Nanobody design against a STAS domain-containing protein

The target was a STAS domain-containing protein from Wolinella succinogenes: MFVFIPSKTKGKKVMEIELTRRGSDVLAEISGVIKGNVDSEKFKKAIDECGEITRLEIIIKESFSITSTIIGYLNKKSAIKKVRVLLSIRDKRLYDLLDELNLLESFNVTLIQ

The starting design was a 117-residue nanobody: EVQLVESGGGLVQTGGSLRLSCTASGSLSAFYQMGWYRQVPGTQYELVAGISDDGVRFYEDSVKGRFTISRDNAKNTLYLQMNSLKPEDTGMYYCAGIFKGTNKKSWGQGTQVTVSS

The nanobody bound mainly through CDR2, whose Arg57 and Tyr59, together with framework Asp61, formed backbone hydrogen bonds along the target strand from Ile17 to Arg21. Framework Lys64 reached the target's Thr20 and Glu29, while the binder's Gln33, Asp53, Asp54 and Val56 met a helical surface bearing Lys42, Lys45, Ala46 and Glu49.

All structures and effects on binding were computed, not measured. Numbering is sequential along each chain, and every mutation was in the binder.

1. The first variant combined p.Tyr32Trp, p.Asp54Tyr and p.Phe58Val. Tyr32, in CDR1, had grazed target Lys45 and Glu49; Asp54 had contacted target Lys42, and Phe58 had rested on target Leu19 and Arg21. The variant ranked far lower than the start, with no reliable pose. Removing an acid beside the target's lysines may have contributed, but the mutations could not be separated.

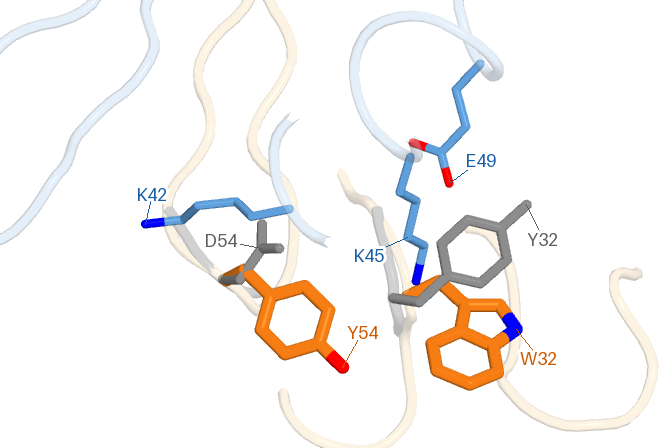
p.Asp54Tyr and p.Tyr32Trp with target Lys42, Lys45 and Glu49; old side chains are gray, new ones orange and target residues blue. These views use one predicted model apiece and draw its polar contacts as dashes; some don't hold up in repeat predictions, and the text doesn't count them.

2. Next came p.Tyr32Phe, p.Val56Tyr and p.Tyr59Pro. Tyr32 was peripheral, Val56 lay against target Ile17, Leu19, Lys42 and Ala46, and Tyr59 bonded to the backbone of target Leu19 and Arg21. The result ranked far lower and could not be placed confidently. Proline lacks the amide hydrogen used in strand pairing, and tyrosine may have crowded position 56.

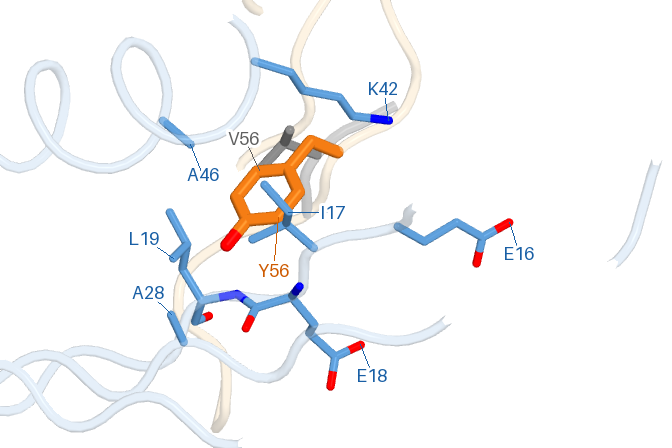
p.Val56Tyr overlaid on the earlier pose, with target Ile17, Leu19, Lys42 and Ala46.

3. The mutations p.Asp54Gly, p.Arg57Gln and p.Tyr59Leu altered the residues touching target Lys42 and Glu18, the latter through Arg57's salt bridge and Tyr59's packing. This variant also ranked far lower, its placement uncertain. Losing two complementary charges was a plausible cause.

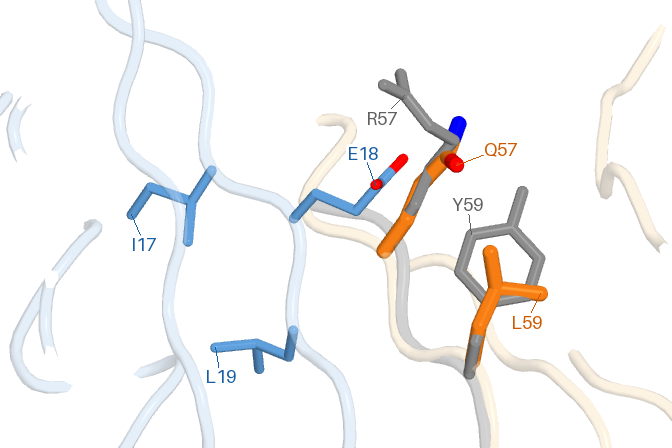
p.Tyr59Leu and p.Arg57Gln overlaid on the earlier pose, with target Ile17, Glu18 and Leu19.

4. The single mutation p.Ile98Arg changed a CDR3 residue that had no consistent contact with the target. It ranked higher and became the running best. Arg98 made no consistent contact either, although binder Gly55 gained a backbone hydrogen bond to target Ile17. Any benefit was presumably indirect.

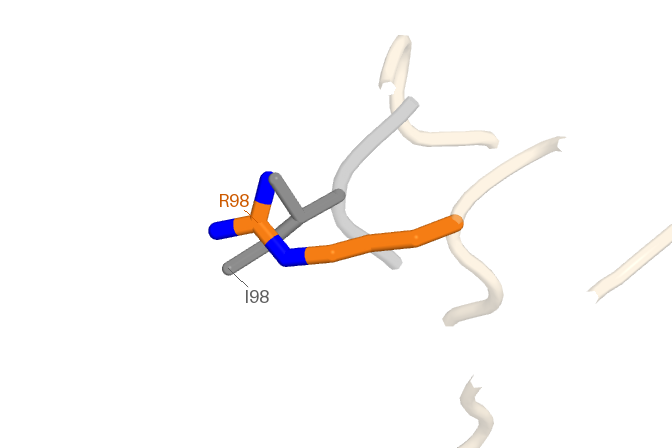
p.Ile98Arg, with no target residue near enough to draw.

5. In CDR2, p.Asp54Thr, p.Gly55Ser and p.Arg57Ser replaced residues that contacted target Lys42, Ile17, and the Ile17–Leu19 stretch, respectively. The variant ranked far below the running best and lacked a dependable pose. Besides removing two charges, it may have strained a turn that relied on glycine's flexibility.

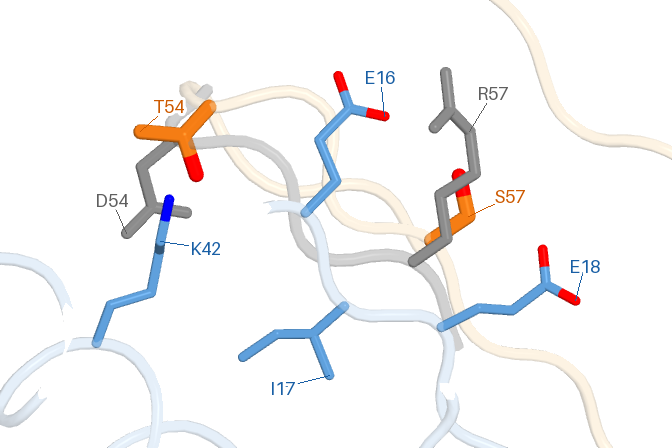
p.Arg57Ser and p.Asp54Thr overlaid on the earlier pose, with target Ile17, Glu18 and Lys42.

6. The same loop received p.Asp54Ala, p.Val56Met and p.Arg57Asn. Asp54 had touched target Lys42, Val56 had sat between the target's strand and helix, and Arg57 had paired with the strand while leaning on Glu18. Again the design ranked far lower, without a convincing placement. The lost charges or the longer side chain at 56 could have been responsible.

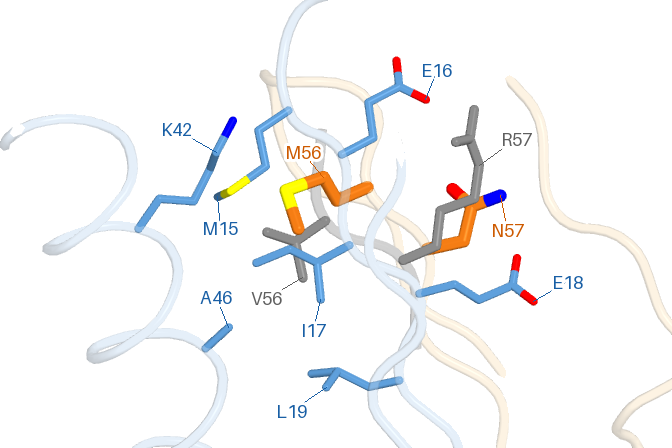
p.Val56Met and p.Arg57Asn overlaid on the earlier pose, with target Ile17, Glu18, Leu19, Lys42 and Ala46.

7. With p.Val56Thr and p.Phe58Leu, the changes fell on the valine between strand and helix and on a ring then touching target Arg21. The pair ranked higher and was carried forward. Thr56 kept contact with target Ile17 and Leu19 but not the helix, and Leu58 settled on Leu19. Binder Asp53 gained a salt bridge to target Lys45, while Gly55 lost its bond to Ile17. Threonine preserved valine's branched shape, and leucine perhaps fitted the nonpolar patch better than a ring.

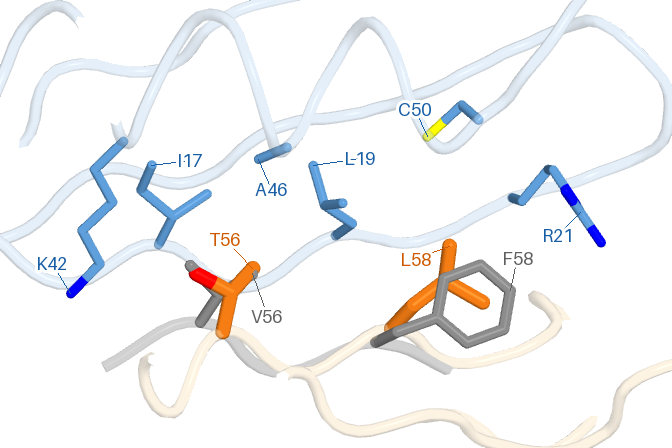
p.Val56Thr and p.Phe58Leu with target Ile17, Leu19, Arg21, Lys42 and Ala46.

8. This variant carried p.Tyr32Glu, p.Ser52Leu and p.Gly101Glu. Tyr32 and CDR2's Ser52 had only brushed target Glu49, and Gly101, in CDR3, had no regular partner. Ranking higher, it became the running best. Glu32 formed a salt bridge with target Lys45, Leu52 packed against Lys45 and Glu49, and Glu101 stayed unengaged. Binder Arg98 now bridged to Glu49. Matching both helix charges while covering the side chains' carbon stems probably helped, though no mutation was isolated.

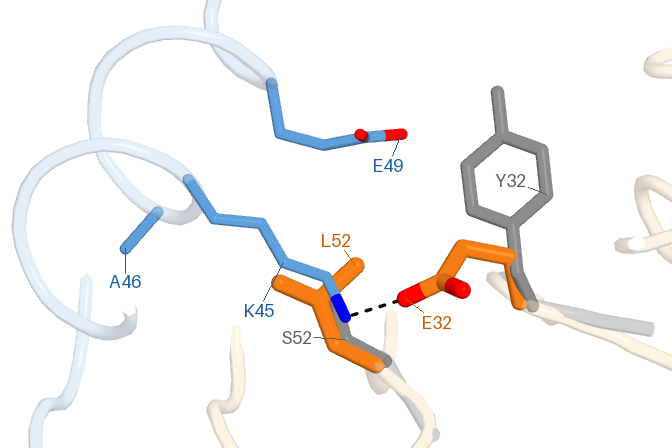
p.Ser52Leu and p.Tyr32Glu with target Lys45, Ala46 and Glu49.

9. Then p.Leu52His and p.Asp54Gln replaced the leucine lying on target Lys45 and Glu49 and the aspartate resting on target Lys42. The variant ranked lower. His52 touched and hydrogen-bonded to Lys45 but left Glu49, and Gln54 made a backbone hydrogen bond with Lys42. Binder Glu32 came close to the like-charged Glu49. The new bonds apparently did not offset lost packing and possible repulsion.

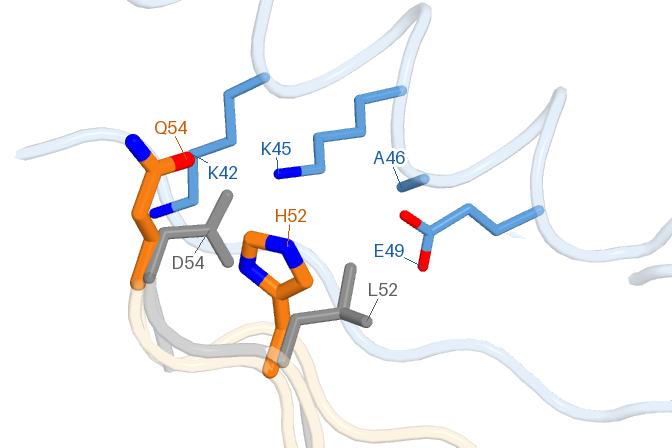
p.Leu52His and p.Asp54Gln with target Lys42, Lys45, Ala46 and Glu49.

10. Together, p.Leu52Arg, p.Tyr59Gly and p.Arg98Lys changed the packing on the target helix, a strand-pairing residue that covered target Glu18, and the salt bridge to target Glu49. The design ranked far lower, and no trustworthy pose emerged. Glycine may have loosened the binder's strand, and Arg52 may have been repelled by target Lys45.

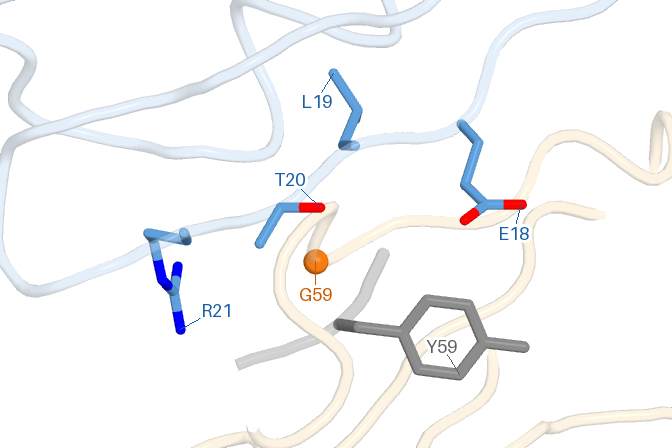
p.Tyr59Gly overlaid on the earlier pose, with target Glu18, Leu19, Thr20 and Arg21.

11. On its own, p.Leu52Val shortened the side chain that spanned target Lys45 and Glu49. It ranked lower. Val52 reached only Lys45, suggesting that leucine's length mattered as well as its nonpolar character.

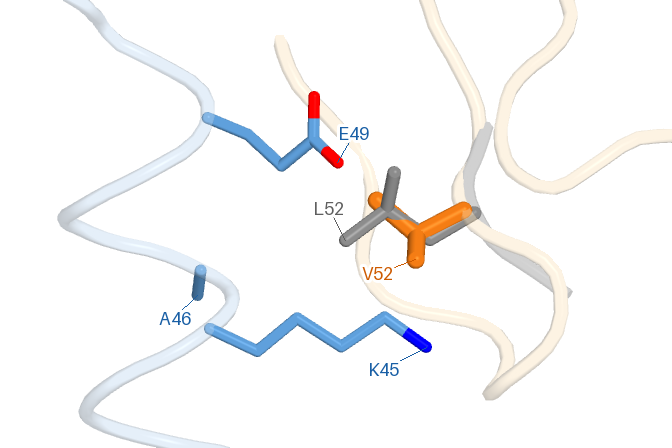
p.Leu52Val with target Lys45, Ala46 and Glu49.

12. The next set was p.Leu52Gln, p.Arg57Tyr and p.Leu58Phe. Leu52 had covered target Lys45 and Glu49, Arg57 had bonded to the backbone of target Leu19, and Leu58 had packed on that leucine. This ranked far lower, with an unresolved binding position. Phe58 had been tolerated earlier, so the changes at 52 and 57 seemed likelier causes.

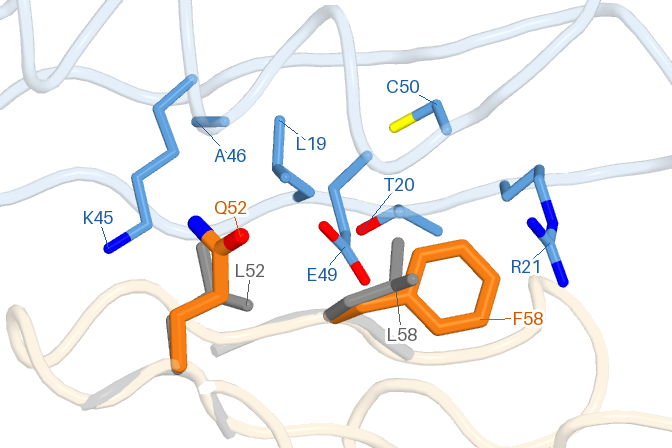
p.Leu52Gln and p.Leu58Phe overlaid on the earlier pose, with target Leu19, Arg21, Lys45 and Glu49.

13. The mutations p.Ala30Val, p.Gln33Leu and p.Tyr59Leu involved a CDR1 alanine without steady contacts, a glutamine lying on target Glu49, and the tyrosine on the target strand. The variant ranked higher and took over as the running best. Val30 remained unengaged, Leu33 only grazed Glu49, and Leu59 retained tyrosine's backbone bonds and packing on target Glu18. Binder Leu58 gained contact with Glu49, while Leu52 left target Lys45 and Thr56 left target Leu19. These shifts did not clearly explain the gain, but Leu59, also present in variant 3, was evidently tolerable.

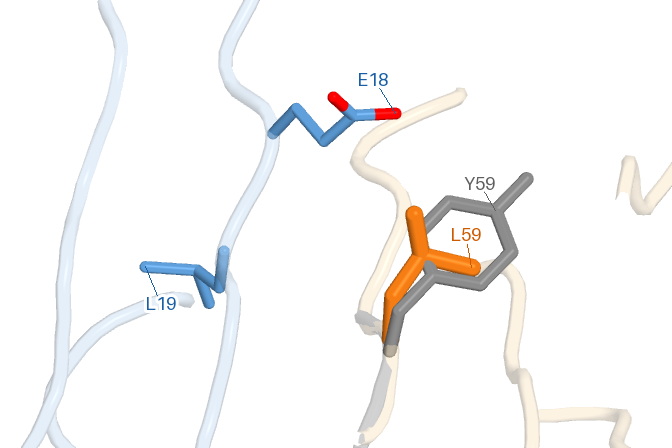
p.Tyr59Leu with target Glu18 and Leu19.

14. In p.Leu52Ile, p.Leu58Val and p.Arg98Trp, all three original residues had contacted target Glu49, with Leu58 also touching target Leu19. The combination ranked far lower and gave no credible pose. Tryptophan could not replace the salt bridge, and the beta-branched side chains may have lacked leucine's reach.

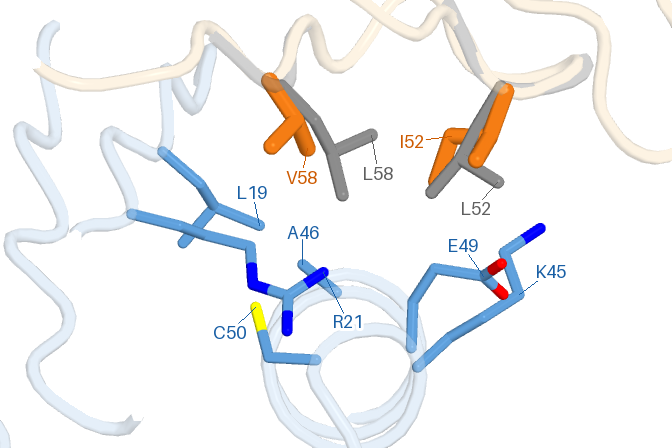
p.Leu58Val and p.Leu52Ile overlaid on the earlier pose, with target Leu19, Lys45 and Glu49.

15. Another variant paired p.Leu59Phe, at the residue covering target Glu18, with p.Arg98Thr, at the partner of target Glu49. It ranked far lower. Phe59 preserved leucine's contacts, but Thr98 had no lasting partner, and binder Asp54 lost a salt bridge to target Lys45. Since a ring had worked at 59 before, the missing charge pairs were the likelier explanation.

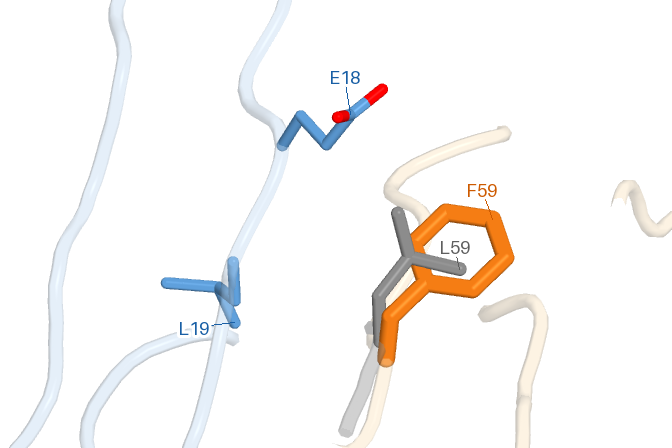
p.Leu59Phe with target Glu18 and Leu19.

16. Next were p.Leu33Trp, p.Arg57Lys and p.Leu59Ile. Leu33 had skimmed target Glu49, while Arg57 and Leu59 had paired with the target strand and contacted Glu18. The design ranked far lower. Trp33 packed on Glu49, Lys57 kept only the backbone bond to target Leu19, and Ile59 kept its backbone bonds but shifted its packing to target Thr20. Binder Glu60 gained a bridge to target Arg21 and Leu52 regained Lys45, but Leu58 left Glu49 and Lys64 lost a bridge to Glu18. Abandoning Glu18 probably outweighed the gains.

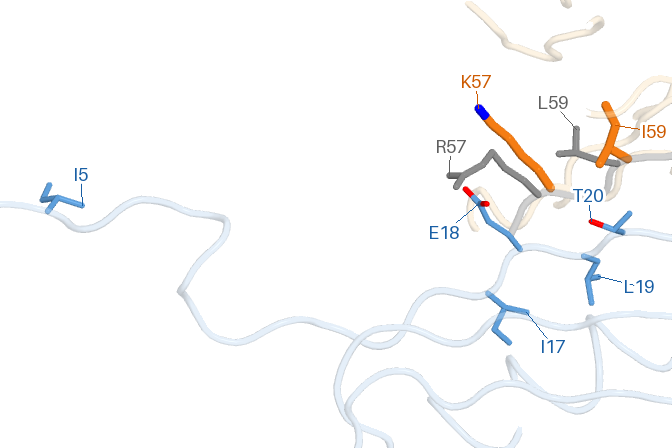
p.Leu59Ile and p.Arg57Lys with target Ile17, Glu18, Leu19 and Thr20.

17. The mutations p.Leu52Trp and p.Thr56Met enlarged the residues touching target Glu49 and Ile17, respectively. The variant ranked far lower and could not be positioned with confidence. Crowding was plausible, as every variant with a larger residue at 56 had fared similarly.

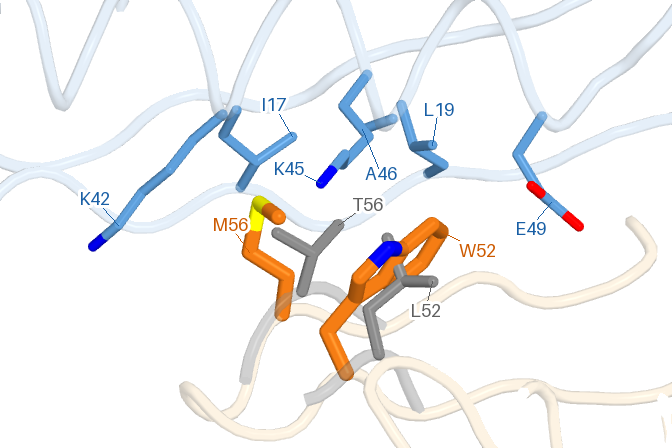
p.Thr56Met and p.Leu52Trp with target Ile17, Leu19, Lys45 and Glu49.

The best design overall was variant 13, which accumulated the mutations of variants 4, 7, 8 and 13. It ranked far higher than the start and had a confidently predicted interface.

Its sequence was: EVQLVESGGGLVQTGGSLRLSCTASGSLSVFELMGWYRQVPGTQYELVAGILDDGTRLLEDSVKGRFTISRDNAKNTLYLQMNSLKPEDTGMYYCAGRFKETNKKSWGQGTQVTVSS

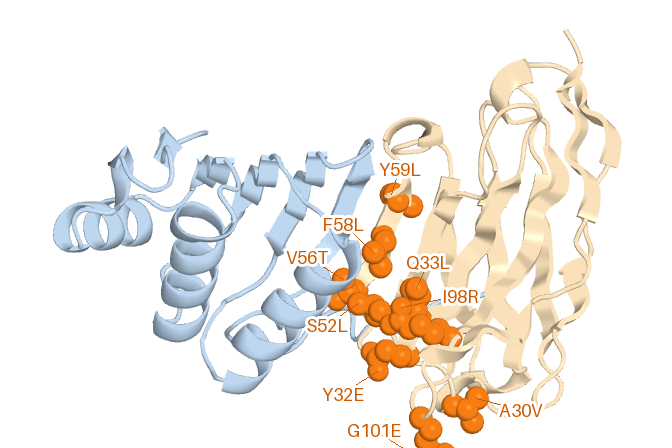
The final complex, with the target pale blue, the binder pale orange and side chains differing from the start as orange spheres.

The predictions favored a binder that paired its backbone at 57, 59 and 61 with the target strand from Ile17 to Arg21. Around that pairing they favored complementary charges: binder Arg57 and Lys64 for target Glu18, Lys64 also for Glu29, Asp61 for Arg22, Glu32 and Asp54 for Lys45, and Arg98 for Glu49. Packing was best served by a compact residue such as threonine at 56 against target Ile17, and by leucines at 52, 58 and 59 against target Glu49, Leu19 and Glu18.

The changes to avoid were shortening Leu52, enlarging position 56, placing proline or glycine at 59, and replacing Asp54, Arg57 or Arg98, even with lysine for either arginine. Of these, only p.Leu52Val was tested alone; the other cautions were inferred from combined mutations.